# A nanobody interface on a Saccharothrix anti-sigma factor

A lone tryptophan stood out among the aliphatic and charged side chains of a mostly helical site on the target, an anti-sigma regulatory factor (Ser/Thr protein kinase) from Saccharothrix. All structures and outcomes described here were computed, and none was measured in an experiment.

Target sequence: MSAGHDGAAFDAGYDTAVLVVRDDGILWRKTTWLWLRERMHGWPVHDVLRVELVVAELLDNAQRYGLPRYVVELVLDRHAEILTIRVRNRAPRSGAGWPRAAGLAIVEALSEQWGVVAMGNSTTVWAKMRFAAV

Starting nanobody: DVQLVESGGGLVQPGGSLRLSCAASGFTEDIGLMGWFRQAPGKEREFIGAIFPDTGWEFYAVSVKGRFTISRDNSKNTLYLQMNSLRPEDTAVYYCAAAPWGVPNFSNLYYWGQGTLVTVSS

Numbering runs sequentially along each chain, and residues belong to the nanobody unless assigned to the target. Each step was compared with the parent sequence, the best design up to that point.

## The aromatic residues of CDR2 and CDR3

Step 1, F59I+N108R, changed a CDR2 phenylalanine resting on target L53 and L110 and a CDR3 asparagine grazing target D60. The pair was predicted to impair binding severely, and no reliable pose emerged. Isoleucine may have covered the leucines less well than the ring, although the added charge could also have been responsible.

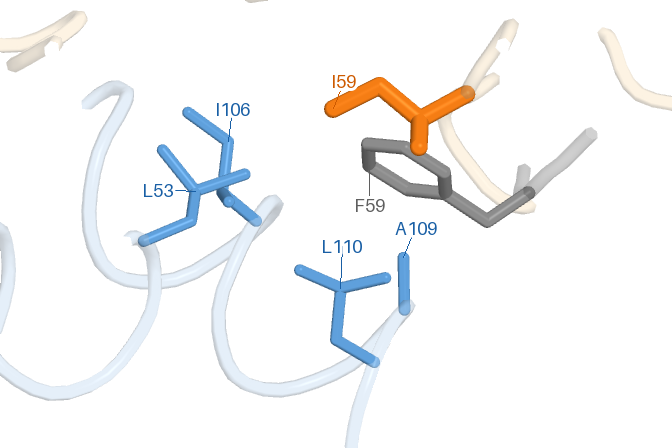
F59I beside target L53, I106, A109 and L110, with the old side chain gray, the new one orange and target residues blue. These views use one predicted model apiece and draw its polar contacts as dashes; the text goes by what most predictions agree on, which may be fewer bonds.

In step 2, F106E+S107Q+N108T altered a CDR3 stretch where only N108 reached the target, lightly, at D60. It was computed to be highly unfavorable. The nanobody could not be placed with confidence, which the sparse original contacts did not explain.

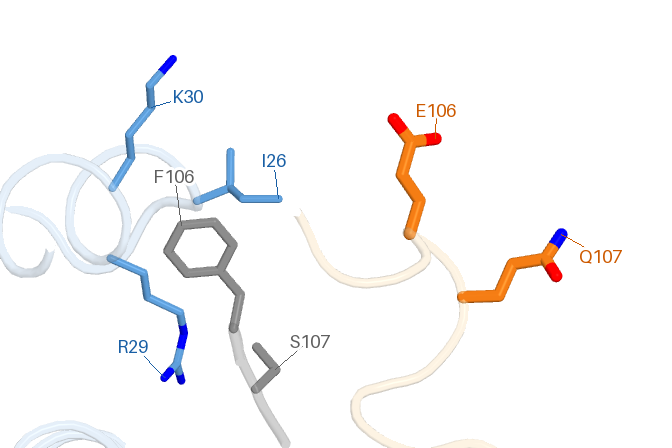
F106E+S107Q laid onto the earlier pose, near target I26, R29 and K30.

Step 3, F106D+N108A, again replaced the unengaged F106 and the asparagine beside target D60. It was predicted to impair binding. D106 met target R29, but the pose moved and W57 left target H46, so placing an acid by the arginine apparently did not offset the rearrangement.

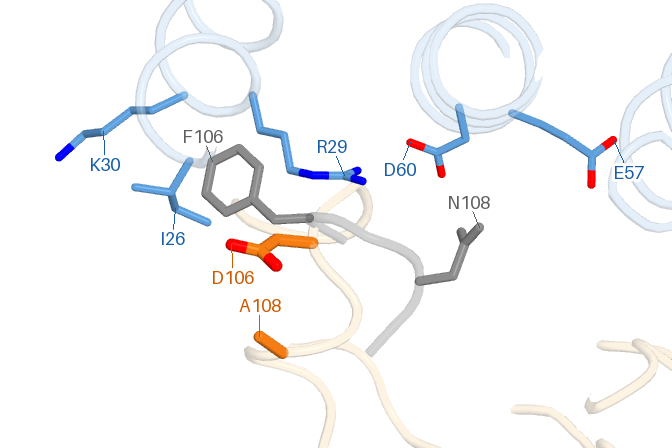
F106D+N108A with target I26, R29, K30, E57 and D60.

Step 4, W57S+N108S, exchanged the same asparagine and a CDR2 tryptophan lying against target H46, R50 and L110. The result was computed to be favorable and became the parent sequence. S57 hydrogen-bonded to target H46, and W101 gained contact with target R37. A small hydroxyl side chain may have suited the histidine better than a bulky ring, though neither mutation was tested alone.

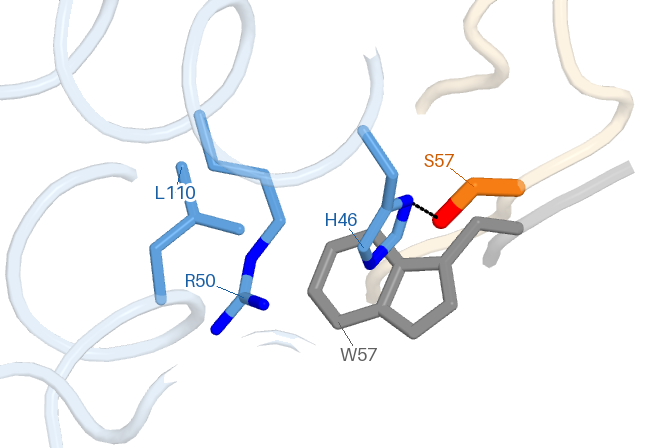
W57S with target H46, R50 and L110.

Step 5 introduced G102Y+F106Y. G102 had brushed target W33, while F106 now lay on target A102 and made a backbone hydrogen bond to target E57. The mutations were predicted to impair binding. Neither tyrosine held a contact, and in the shifted pose S57 lost its hydrogen bond and W101 left target W33 and R37. The loop may not have accommodated the extra bulk.

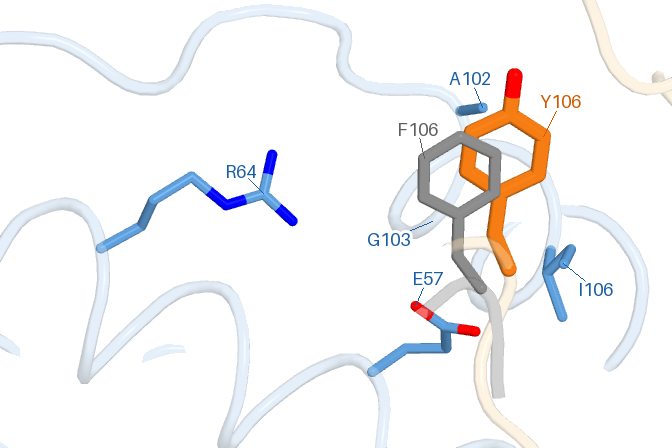
F106Y with target E57, R64, A102, G103 and I106.

## The loops around target L53 and W33

Step 6, L33V+A99L+L109Y, shortened a CDR1 leucine on target L53 and replaced two CDR3 residues lacking stable contacts. It was predicted to improve binding, and all three mutations were carried forward. V33 stayed on target L53, while L99 and Y109 remained unengaged.

The benefit probably came from a change of pose. Framework E44 formed a salt bridge with target R64, F52 reached target H46, and F59 reached target A109. In exchange, S57 lost its hydrogen bond, W101 left target W33, and N105 left target A56.

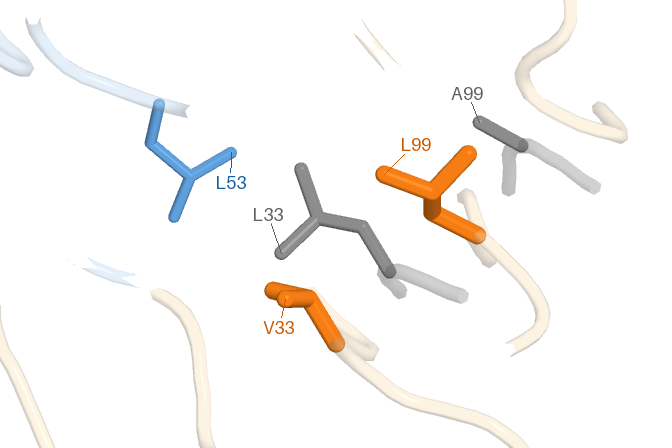
L33V+A99L with target L53.

In step 7, P104L+Y109S replaced a proline seated on target W33, along with the unengaged tyrosine. This was computed to be unfavorable. L104 only skimmed target K30, and S109 found no partner. Proline rings often stack well on tryptophan, so losing that pairing was a plausible cause.

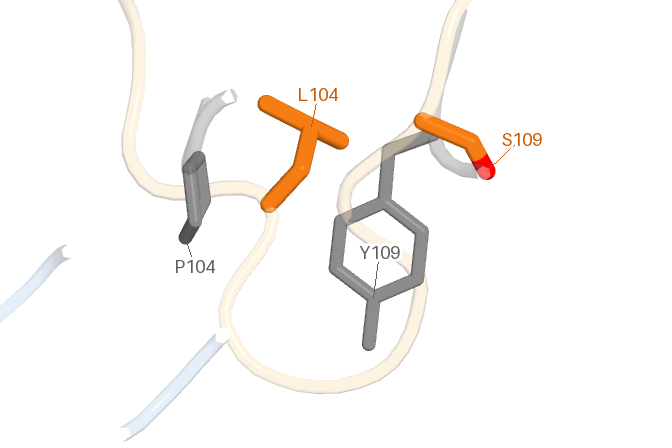
P104L+Y109S, with the old binder laid onto the new pose and no target residue close enough to draw.

Step 8, F52V+S107R, changed a CDR2 ring nestled among target H46, L49, R50 and L53, and a serine against target R29. It was predicted to impair binding greatly and gave no dependable pose. Valine was probably too small to span that surface, and the new arginine may have been repelled by target R29.

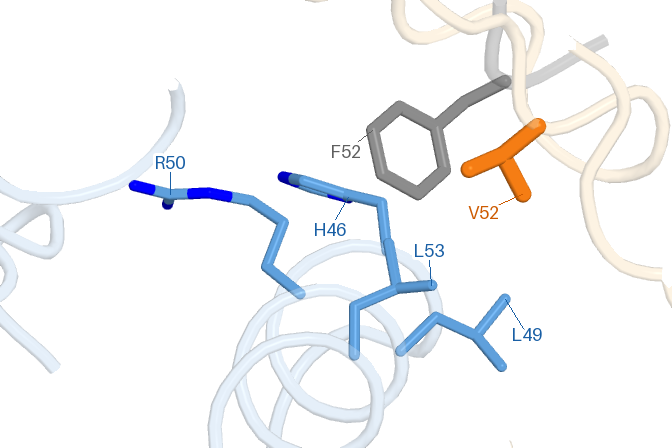
F52V with target H46, L49, R50 and L53.

Step 9, D54P+G102P, concerned two light contacts, D54 by target V45 and H46 and G102 by target W33 and R37. It was computed to be strongly unfavorable. P54 had no lasting contact and P102 only grazed target R37. As the pose moved, F59 left target A109 and P104 left target W33, perhaps because the prolines restricted the loop backbones.

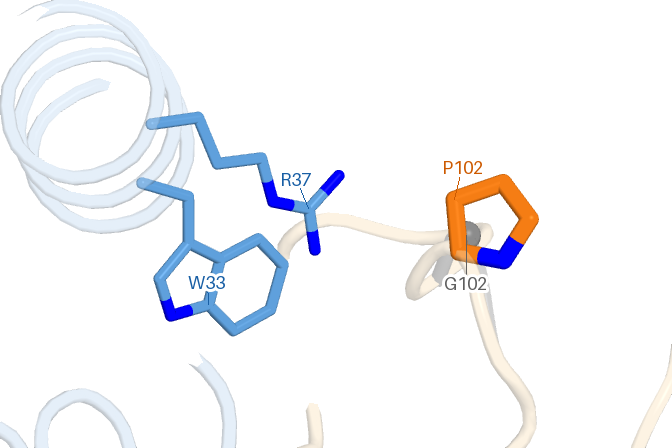
G102P with target W33 and R37.

Step 10 combined G32D+G102R+Y109W. G32 had brushed target L49, G102 had brushed target W33 and R37, and Y109 had no steady partner. Predicted binding was essentially unchanged, and the parent sequence was retained. D32 settled on target L49 and W109 on target L53, while R102 skimmed target W33. F52 lost target L53, possibly cancelling the gains.

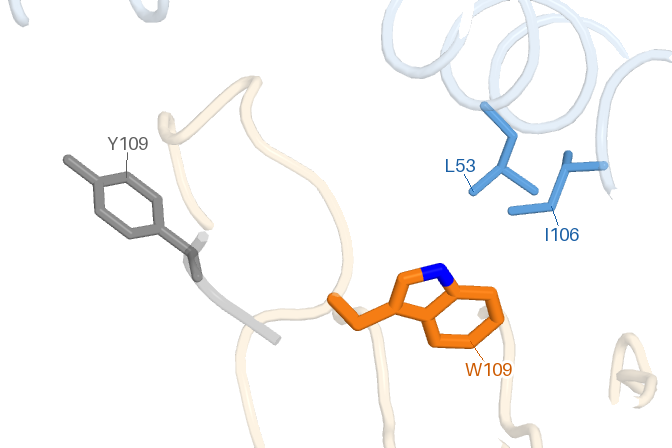
Y109W with target L53 and I106, the old binder laid onto the new pose.

## The CDR3 backbone and the flanks of CDR2

In step 11, T55V+V103G changed a threonine against target H46 and a valine in faint contact with target W33. The pair was computed to be favorable and entered the parent sequence. V55 stayed on target H46, and G103 lightly touched target K30 and W33. The G102 backbone gained a hydrogen bond to target K30, and P104 and Y109 reached target R29. Glycine may have let the loop settle closer, although V55 could also have contributed.

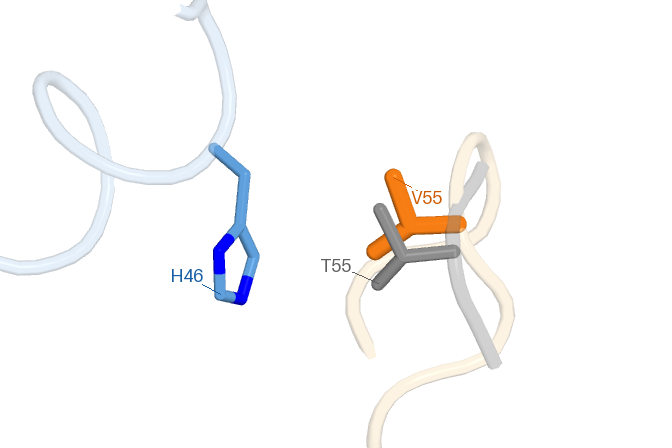
T55V with target H46.

Step 12, E58T+N105S, replaced two residues with no persistent target contact. It was predicted to impair binding. The new side chains were equally unengaged, but the backbone hydrogen bonds from W101 to target R37 and from G102 to target K30 disappeared, and P104 left target R29. This suggested an indirect effect on loop shape.

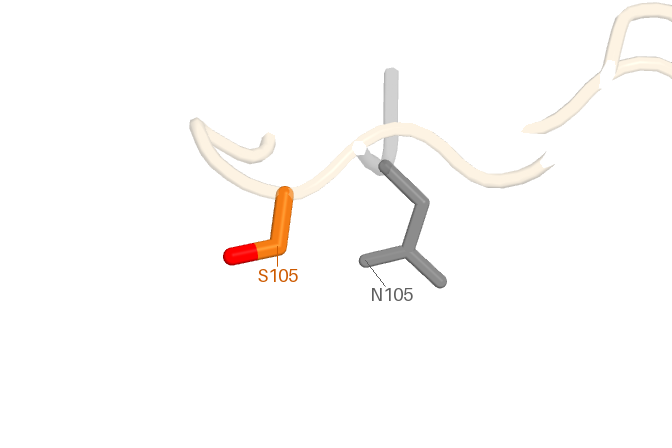
N105S, with no target residue close enough to draw.

Step 13, P100L+P104L, exchanged one proline without a target partner and another resting on target R29 and W33. It was computed to be very unfavorable. Neither leucine engaged the target, and the E44 salt bridge and the backbone bonds of W101 and G102 were lost. F37 reached target A102 and Y110 hydrogen-bonded to target E57, evidently without compensating. One or both prolines may have held CDR3 in shape.

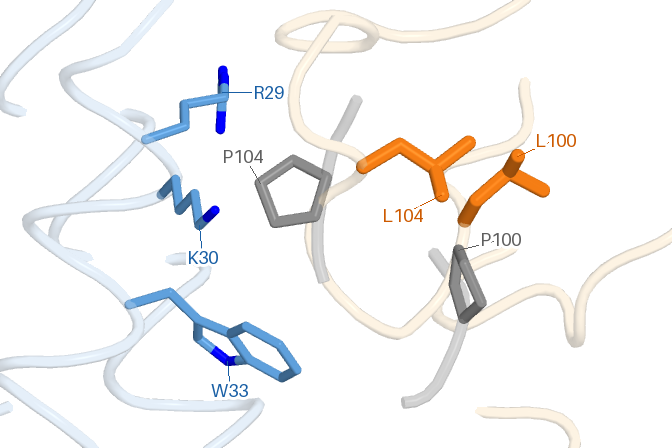
P100L+P104L with target R29, K30 and W33.

## Side chains facing target R29, R37 and H46

Step 14 introduced S57H+F106Y+Y109Q. S57 had grazed target H46, F106 had rested on target L27, and Y109 had lain against target R29 and A56 while hydrogen-bonding to the backbone of target E52. The set was predicted to impair binding sharply. H57 pressed on target H46, Y106 moved to target K30 and W33, and Q109 scarcely reached target R29. V62 left target E108, and the W101 and G102 backbone bonds broke, possibly because the relocated ring displaced the loop.

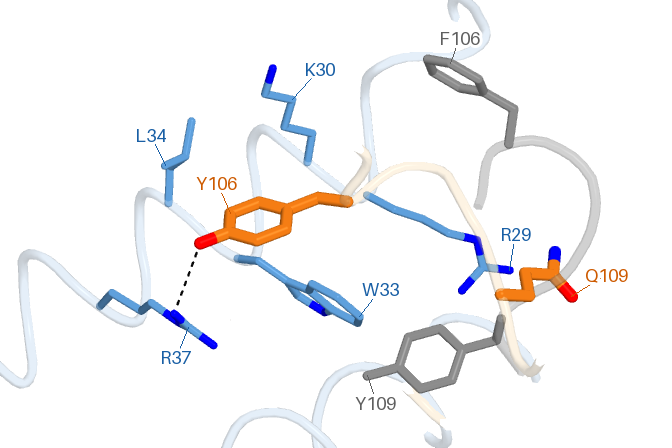
F106Y+Y109Q with target R29, K30, W33, L34 and R37, the old binder laid onto the new pose.

In step 15, P53V+W101E+S108G changed an unengaged proline, a serine brushing target R29, and the tryptophan that covered target R37, V45 and L49 and bonded to that arginine through its backbone. It was computed to be roughly neutral and was not kept. E101 retained only target V45, and V53 and G108 had no partners. Gains elsewhere may have compensated: F52 reached target L110, and Y109 traded its bond to the backbone of target E52 for packing and another hydrogen bond with that residue.

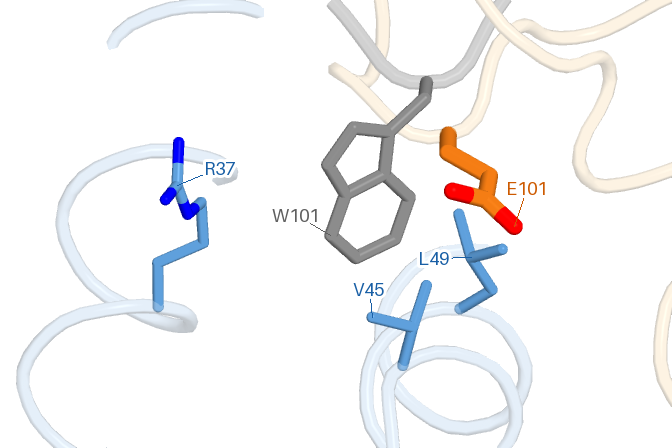
W101E with target R37, V45 and L49.

Step 16, S57H+S108K, enlarged two serines that lightly touched target H46 and R29, respectively. It was predicted to impair binding severely. H57 merely grazed target R50 and L110, as K108 did target R29. F106 gained target R29, but Y109 lost it, F59 left target L53, and the G102 bond broke. Crowding at position 57 or repulsion between lysine and target R29 could have been responsible.

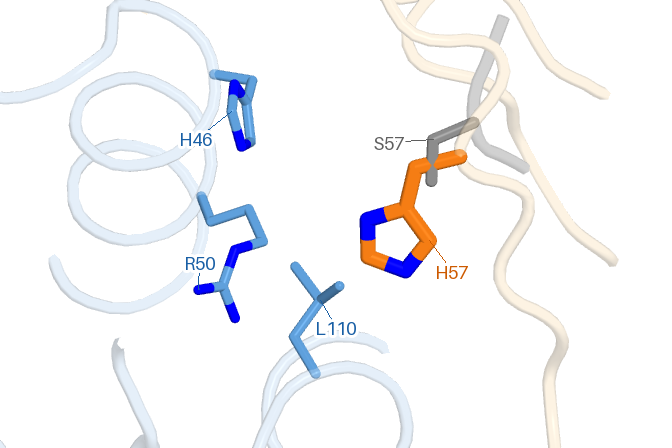
S57H with target H46, R50 and L110.

Step 17, W101F+G103S, replaced the tryptophan on target R37, V45 and L49 and the glycine skimming target K30 and W33. Predicted binding stayed about level, so the parent sequence remained. F101 kept target V45 and the backbone bond to target R37, and S103 brushed target W33. F52 gained target L110 and F106 gained target R29 and K30. These gains perhaps balanced the loss of the G102 bond and of contacts from F59 to target L53 and P104 to target R29.

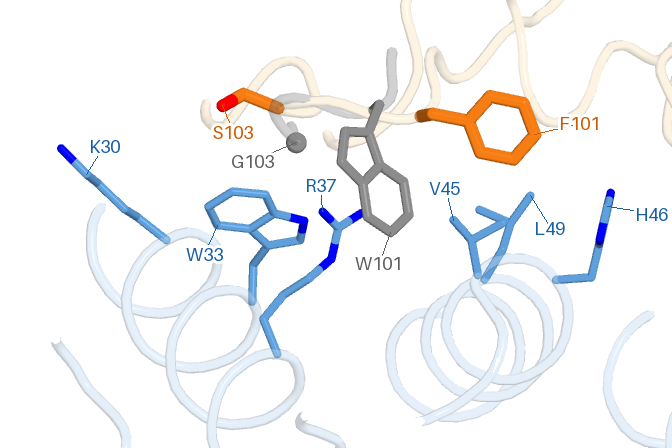
W101F+G103S with target K30, W33, R37, V45, H46 and L49.

## The interface as a whole

The best design arose at step 11 and carried L33V+T55V+W57S+A99L+V103G+N108S+L109Y. Together these mutations were predicted to improve binding greatly over the start, with a confidently modelled interface.

Final sequence: DVQLVESGGGLVQPGGSLRLSCAASGFTEDIGVMGWFRQAPGKEREFIGAIFPDVGSEFYAVSVKGRFTISRDNSKNTLYLQMNSLRPEDTAVYYCAALPWGGPNFSSYYYWGQGTLVTVSS

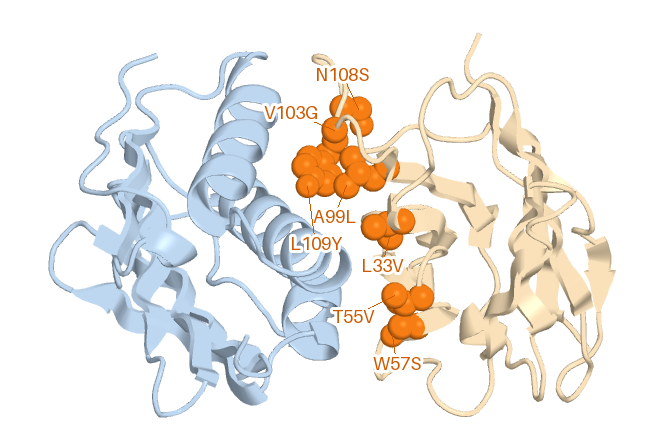
The final complex, with the target pale blue, the binder pale orange and side chains that differ from the start as orange spheres.

The predictions favored hydrophobic cover for target L49, L53 and L110, supplied by V33 and the aromatic F52, F59 and Y110. Around this center, V55 met target H46, F47 covered target A105 and I106, V62 lay against target E108, and acidic E44 paired with target R64.

In CDR3, they favored proline at 104 against target W33, phenylalanine at 106 on target L27, tyrosine at 109 by target R29, and glycines at 102 and 103 in a loop whose backbone bonded to target K30 and R37. Position 101 appeared more tolerant, accepting glutamate or phenylalanine in the combinations tried.

Because mutations always came in groups, the changes to avoid were inferred rather than isolated. The predictions disfavored designs that shrank F52 or F59, replaced P104 or F106, added prolines at 54 and 102, put histidine in place of the small S57, or placed a positive charge at 107 or 108.